# Mutating a nanobody against a bacterial PemK-like protein

The target is a bacterial PemK-like protein, possibly a single domain of it: MTTIQAGEFWVADIPFTSGEGSKKRPILVLWLDGNDLVAAVVTSAKPRTQTDVSLNDWVASGLRVASTVRLSRLDCLEQSLLLAKIGQVSESDAKRLKELWDLYVKPQF

Its site combines a largely hydrophobic patch of strands with neighbouring loops and basic side chains. The binder is a 125-residue nanobody that starts as: EVQLVESGGGLVQPGGSLRLSCAASGFTISDSMMSWVRQAPGKGLEWIGRIYQRGYVDYNPSLKSLVTISRDNSKNTLYLQMNSLRAEDTATYYCARERHFHFDSDNGIEGLDYWGQGTTVTVSS

Folding the sequences together gives this model.
């Protein structure tokens, strides 16, 4: 059985926000929370907001195309929704993600 | 050294069933996403399905009712069960390991990095 760790990219079964259906897509595991985890969505789209982080080392991380982590798209997922491990975030990309998290991922009140 | 060796192909009559095997060596099969792909004579590659590390299986919707993908981790072997075979199922069948997930592709072929040599299935009266 493969153990899930923070900083790993996984293929996950992500329900659409409408509640109808789901899509399999990469996610980045941010932290574990019992039988759940918190993840950020990974997309092949170019960055659109200040909390989108374009990965520099996506090849080494096991992704097939240039990919963006969307820190505005967080989900709490049951670990059973993770289907396959893709790889691991690089040290450099992790640093960039943490910097943007510290700057922007907070209540605006 | 990574190797994938398919077996179980041969001549089968229409309506028959066949189970193909793919013996893997040089890596643990349950640590990778694995696919079956086929190529009919004179045709392009057709993705059949993928088994994920944790055992979930995606199928090509057009083939979903005809095939079952499974694996036996103790034998490091992937299987393709095919039922109710038809002449159009005549093809060379390949197993392949997926190195990179590509979420813009429904068929999964572009991410396959190691392929077996294939096993030929002929469906004929």
């Amino acid at each position: 059985m493969t153990t899930i760790q923070a900083g790993e990219f996984w293929v996950a079964d992500i329900p659409f926000t409408s509640g109808e259906g789901s899509k399999k897509r990469p996610i980045l595991v941010l932290w574990l929370d019992g039988n759940d985890l918190v993840a950020a969505v990974v997309t092949s789209a170019k960055p659109r907001t200040q909390t989108d982080v374009s990965l520099n080392d996506w090849v080494a991380s096991g992704l097939r195309v240039a990919s963006t982590v969307r820190l505005s798209r967080l989900d709490c997922l049951e670990q059973s929704l993770l289907l396959a491990k893709i790889g691991q975030v690089s040290e450099s990309d992790a640093k960039r993600l943490k910097e943007l998290w510290d700057l922007y991922v907070k209540p605006q009140f | 050294e990574v190797q994938l060796v398919e077996s179980g192909g041969g001549l089968v009559q229409p309506g028959g069933s066949l189970r193909l095997s793919c013996a893997a060596s040089g890596f643990t099969i349950s640590d990778s996403m694995m696919s079956w792909v086929r190529q009919a004579p004179g045709k392009g590659l057709e993705w059949i399905g993928r088994i994920y590390q944790r055992g979930y299986v995606d199928y090509n919707p057009s083939l979903k009712s005809l095939v079952t993908i499974s694996r036996d981790n103790s034998k490091n072997t992937l299987y393709l069960q095919m039922n109710s075979l038809r002449a159009e199922d005549t093809a060379t069948y390949y197993c392949a390991r997926e190195r990179h997930f590509h979420f813009d592709s429904d068929n999964g072929i572009e991410g396959l990095d190691y392929w077996g040599q294939g096993t030929t299935v002929t469906v004929s009266s």

Numbering runs sequentially along each chain and follows no antibody scheme. The binder's CDR2 loop lies near target Lys24, Leu83 and Ala84, and its CDR3 near target Pro26 and Arg64. Every structure and binding outcome here is computed, with nothing measured. Each trial mutates the best design so far, called the incumbent.

## Trial 1: Y52W

Problem: Does Y52W do anything to predicted binding at all?

Solution: Yes, it weakens it. Tyr52 in CDR2 rests against target Val11, Leu83 and Ala84. With tryptophan, the binder has no reliable modelled placement, perhaps because the larger ring does not fit.

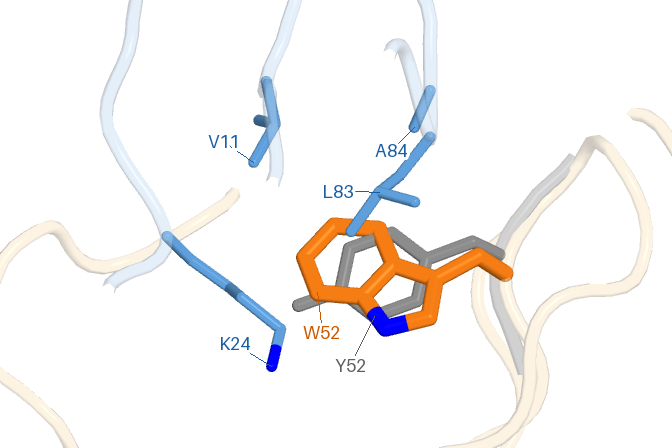
Y52W, with the old side chain gray, the new one orange, and target Val11, Lys24, Leu83 and Ala84 blue. Dashes in these pictures mark polar contacts in a single prediction; only those that persist from model to model count as bonds in the text.

## Trial 2: Y56L

Problem: Does Y56L undermine what the incumbent already does well?

Solution: No, it is predicted to keep pace. Tyr56 in CDR2 touches target Leu83 and Lys24, hydrogen bonding to the lysine. Leucine keeps only the Leu83 contact, suggesting that the bond is dispensable. Ties leave the incumbent in place.

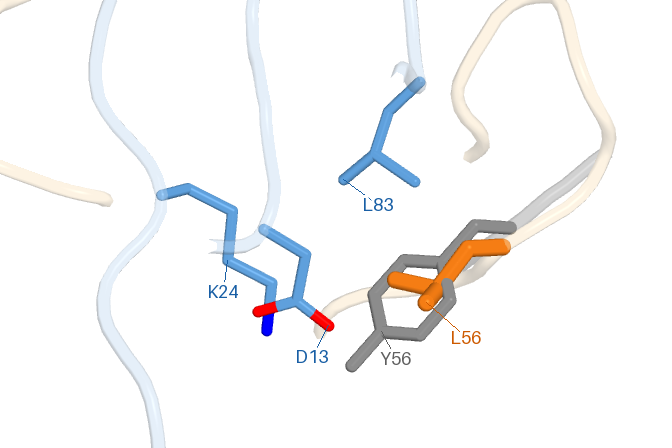
Y56L beside target Asp13, Lys24 and Leu83.

## Trial 3: H102G

Problem: Is the H102G variant predicted to bind worse than the incumbent?

Solution: No, it is equivalent. His102 in CDR3 leans on target Arg64, which glycine only grazes, so the ring seems to add little.

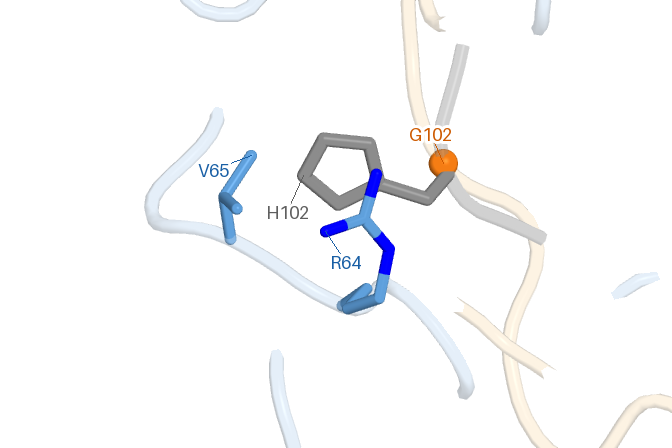
H102G beside target Arg64 and Val65.

## Trial 4: D104S

Problem: Would ordering D104S give me a better binder?

Solution: No, expect an equivalent one. Asp104 in CDR3 only brushes target Ser44, and serine finds no lasting contact. There is apparently little to lose in this design.

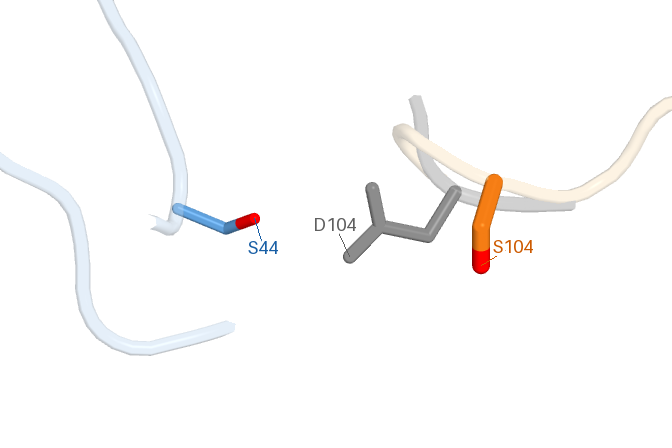
D104S beside target Ser44.

## Trial 5: M33L+Q53L+D58R

Problem: Quick check on M33L+Q53L+D58R: gain, loss, or wash?

Solution: A predicted loss. Met33 in CDR1 and Gln53 in CDR2 touch target Ala84, and the glutamine hydrogen bonds to the backbone of target Lys85. Binder Asp58 forms a salt bridge with target Lys24. The variant cannot be placed confidently. Arginine facing lysine could be repulsive, but no mutation is tested alone.

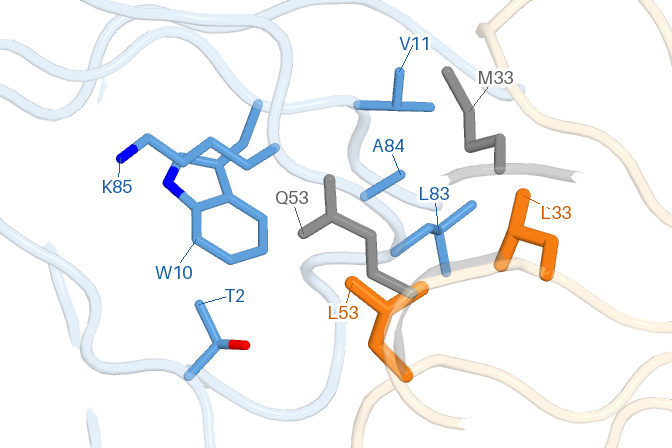
Q53L and M33L near target Trp10, Ala84 and Lys85.

## Trial 6: Y52L+Y56L+H100F

Problem: Does Y52L+Y56L+H100F change predicted binding at all?

Solution: Yes, it weakens it. Both CDR2 tyrosines go, along with CDR3's His100, which touches target Gly62 and Arg64 and hydrogen bonds to the glycine's backbone. No dependable pose emerges. Since Y56L alone is neutral, suspicion falls on the other mutations or the combination.

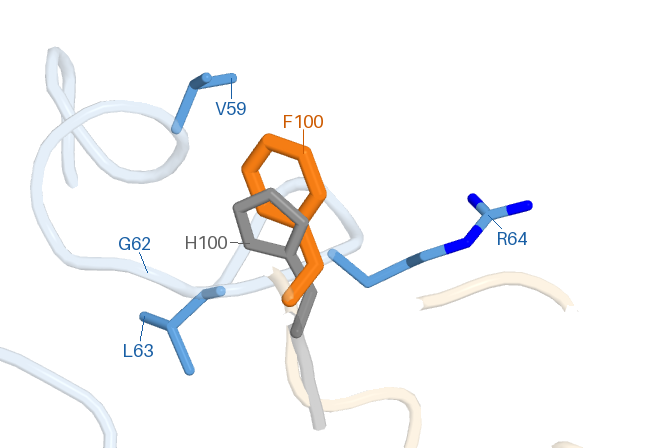
H100F near target Gly62, Leu63 and Arg64.

## Trial 7: Y52T+Y56K+F103Y

Problem: Does Y52T+Y56K+F103Y undermine the incumbent's strengths?

Solution: Yes, it is predicted to. Phe103 in CDR3 lies against target Pro26, Thr43, Ser44 and Val65, but the variant's contacts are uncertain. Threonine may cover less of the hydrophobic patch, and lysine may repel target Lys24, though these effects cannot be separated.

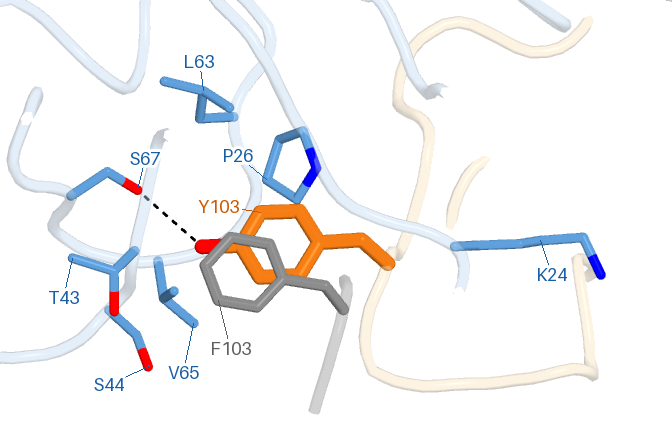
F103Y near target Pro26, Thr43, Ser44 and Val65.

## Trial 8: F101M

Problem: Is F101M worse at binding than the incumbent?

Solution: No, it is modelled as equivalent. Phe101 in CDR3 meets target Val11, Pro26 and Ile86. Methionine retains only Val11, and binder Gln53 stops packing against target Lys85. An aromatic ring appears optional here.

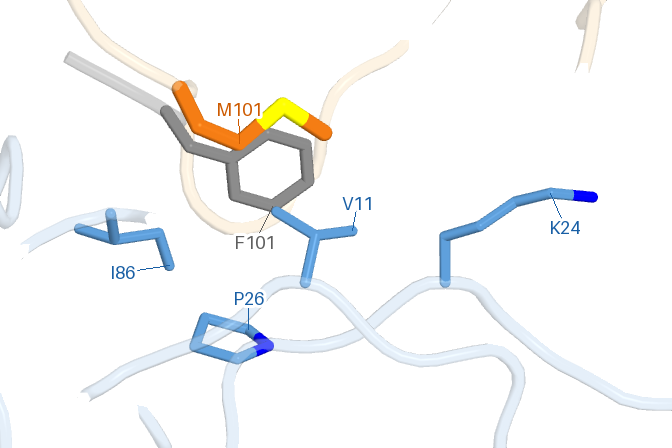
F101M beside target Val11, Pro26 and Ile86.

## Trial 9: Y52W+R54Y+F101V

Problem: Would ordering Y52W+R54Y+F101V improve on what I have?

Solution: No, expect a worse binder. Arg54 in CDR2 lies against target Trp10 and Leu83 and hydrogen bonds to the target backbone at Gln79 and Leu82. Tyrosine is unlikely to reproduce those bonds, and the variant has no trustworthy placement. However, Y52W already loses alone, so its companions cannot be judged.

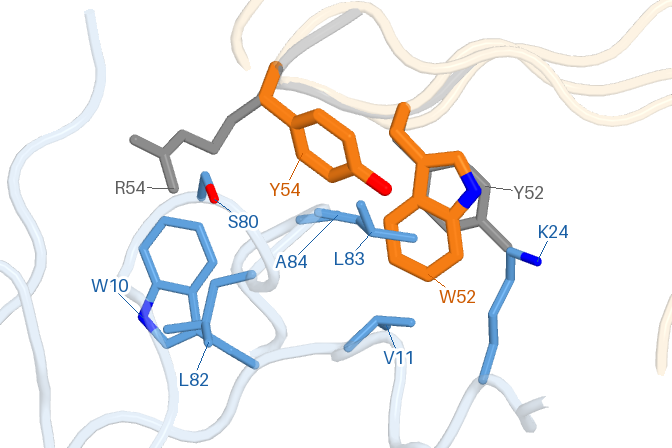
R54Y and Y52W, overlaid on the earlier design's pose, near target Trp10, Leu82 and Leu83.

## Trial 10: H100G

Problem: Is H100G a gain, a loss, or a wash?

Solution: A predicted gain, and it becomes the incumbent. Glycine gives up histidine's hydrogen bond to target Gly62 and hardly reaches that residue or target Arg64. The contacts do not explain the gain. Possibly less bulk and a freer backbone let CDR3 settle better.

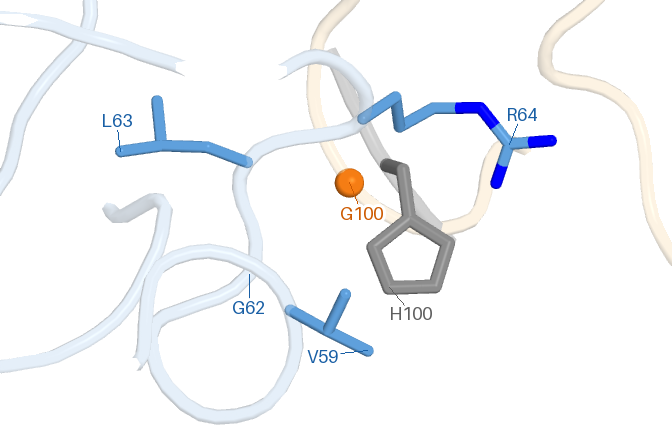
H100G beside target Gly62, Leu63 and Arg64.

## Trial 11: F103Y

Problem: Does F103Y alone do anything to predicted binding?

Solution: Not really, it is neutral. Tyrosine keeps most of phenylalanine's packing and hydrogen bonds to target Ser67, but loses target Leu63. Binder Phe101 also reaches target Lys24. The new bond may merely repay the cost of stripping water from the hydroxyl.

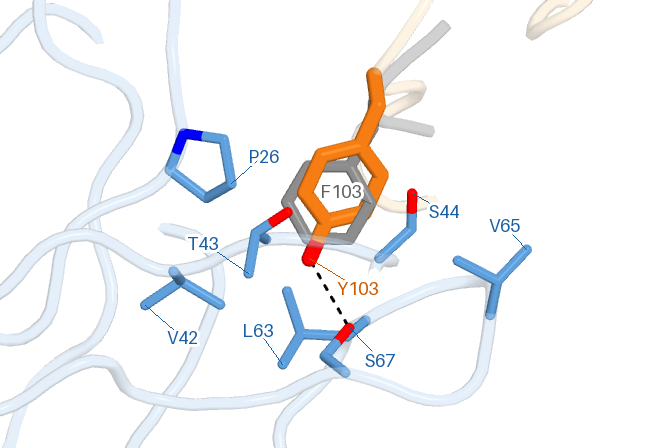
F103Y beside target Pro26, Leu63 and Ser67.

## Trial 12: Y56V+F101Y+F103P

Problem: Does Y56V+F101Y+F103P undermine what the incumbent does well?

Solution: No, it is predicted to build on it, and all three mutations carry forward. Binder Val56 keeps target Leu83 but releases target Lys24, against which binder Tyr52 and Asp58 now pack. Binder Tyr101 preserves phenylalanine's packing and backbone bond to target Arg64, adding another to target Gly62. Binder Pro103 covers less than phenylalanine but still meets target Pro26, Thr43, Ser44 and Val65. Proline may stiffen CDR3 in a shape suited to backbone pairing, though no single mutation can take the credit.

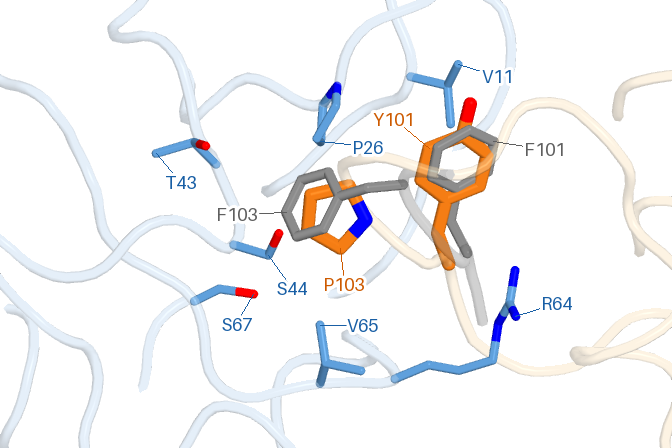
F103P and F101Y near target Val11, Pro26, Ser44 and Arg64.

## Trial 13: Y101V

Problem: Is Y101V predicted to bind worse than the incumbent?

Solution: No, it is better, and it takes over. Valine keeps the packing against target Val11, Pro26 and Ile86 and the backbone bonds to target Gly62 and Arg64. Binder Pro103 gains target Leu63, while target Arg64 loses its salt bridge to binder Glu98 and its contact with binder His102. Beta-branched valine favors an extended backbone, which may support the pairing with less bulk.

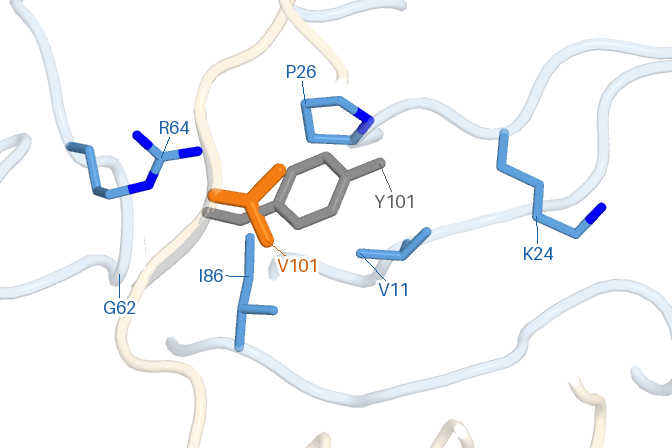
Y101V beside target Val11, Pro26, Gly62, Arg64 and Ile86.

## Trial 14: R54G

Problem: Would ordering R54G give me a better binder?

Solution: No, expect a far worse one. Binder Arg54 hydrogen bonds to the target backbone at Thr2, Gln79, Leu82 and Leu83 and rests against target Trp10 and Leu83. Glycine sustains none of this. Binder Met33 and Tyr52 lose packing too, suggesting that the arginine anchors its surroundings.

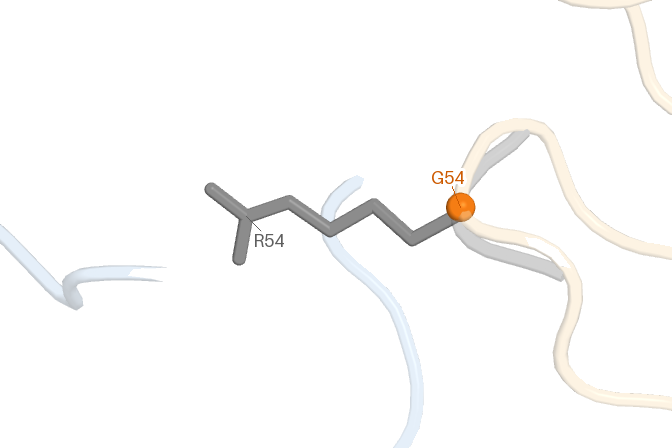
R54G, with the old binder overlaid on the new pose and no target residue drawn.

## Trial 15: P103Y

Problem: Quick check on P103Y: gain, loss, or wash?

Solution: A large predicted loss. Tyrosine covers part of proline's patch and hydrogen bonds to target Ser67, but binder Val101 loses its backbone bonds to target Gly62 and Arg64, and binder His102 leaves target Val65. Tyrosine matches phenylalanine in trial 11, so the likely lesson is that this later loop relies on proline for its shape.

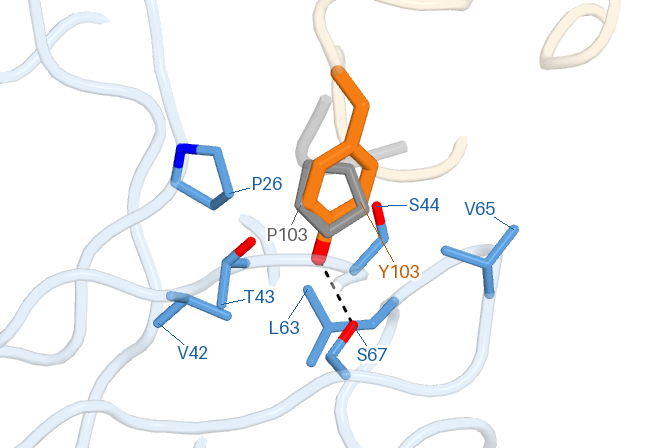
P103Y beside target Pro26, Ser44, Val65 and Ser67.

## Trial 16: Y52E+R54Q+G100H

Problem: Does Y52E+R54Q+G100H affect predicted binding at all?

Solution: Yes, it weakens it greatly, and no convincing pose remains. Glutamate puts a charge where tyrosine covers target Val11, Leu83 and Ala84, glutamine lacks arginine's reach, and histidine reverses the earlier H100G gain. Each could contribute.

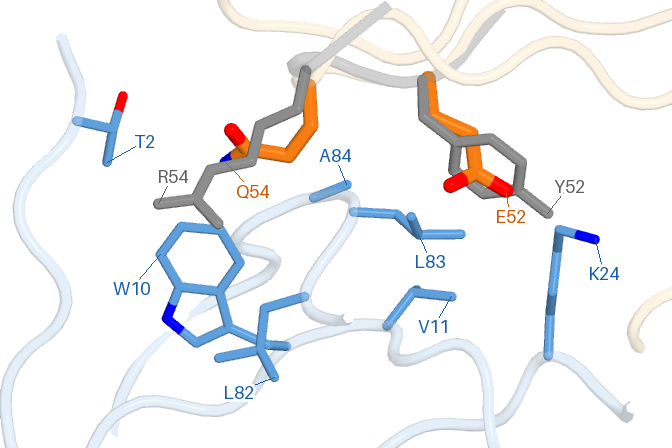
R54Q and Y52E, overlaid on the earlier design's pose, near target Trp10, Val11 and Leu83.

## Trial 17: G111W

Problem: Does G111W undermine the incumbent's strengths?

Solution: Yes, severely, according to the prediction. Gly111 in CDR3 only skims target Arg64. In the variant, both tryptophan and binder His102 press against that arginine, but binder Asp104 loses a hydrogen bond to target Thr43. The bulk may displace the loop, although the contacts hardly explain so large a drop.

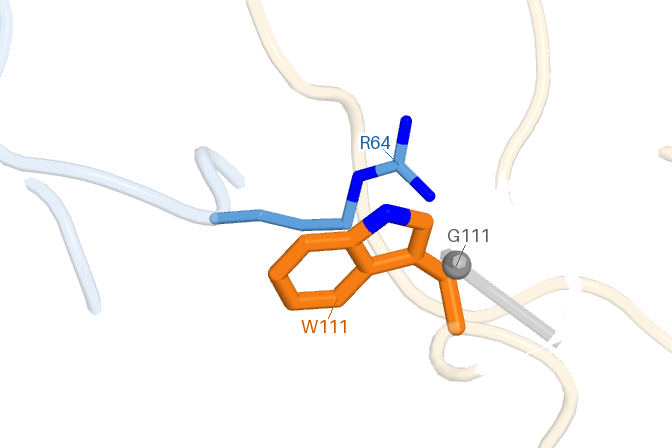
G111W beside target Arg64.

## The final design: Y56V+H100G+F101V+F103P

The best design comes from trial 13. It has a confidently modelled interface and is predicted to bind far better than the start: EVQLVESGGGLVQPGGSLRLSCAASGFTISDSMMSWVRQAPGKGLEWIGRIYQRGVVDYNPSLKSLVTISRDNSKNTLYLQMNSLRAEDTATYYCARERGVHPDSDNGIEGLDYWGQGTTVTVSS

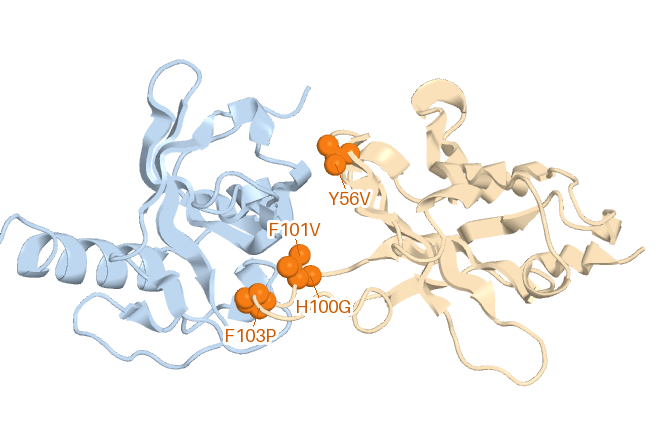
The final complex, with the target pale blue, the binder pale orange, and side chains that differ from the start as orange spheres.

## What this target wants

In CDR2, the predictions favor Tyr52 over the target's Val11, Leu83 and Ala84 patch, and Arg54 reaching the target backbone. A smaller hydrophobic residue suffices at binder position 56. Binder Asp58 pairs with target Lys24, though its value is never isolated.

In CDR3, they favor compact residues: glycine at 100, valine at 101 with its backbone paired to target Gly62 and Arg64, and proline at 103 against target Pro26. Binder Asp104 and Glu110 add modelled salt bridges to target Arg25 and Arg64, respectively.

The predictions disfavor tryptophan at binder positions 52 and 111, removing the Arg54 side chain, and replacing Pro103 with tyrosine. On this surface, a new side-chain contact appears to be worth less than keeping the hydrogen bonds to the target's backbone.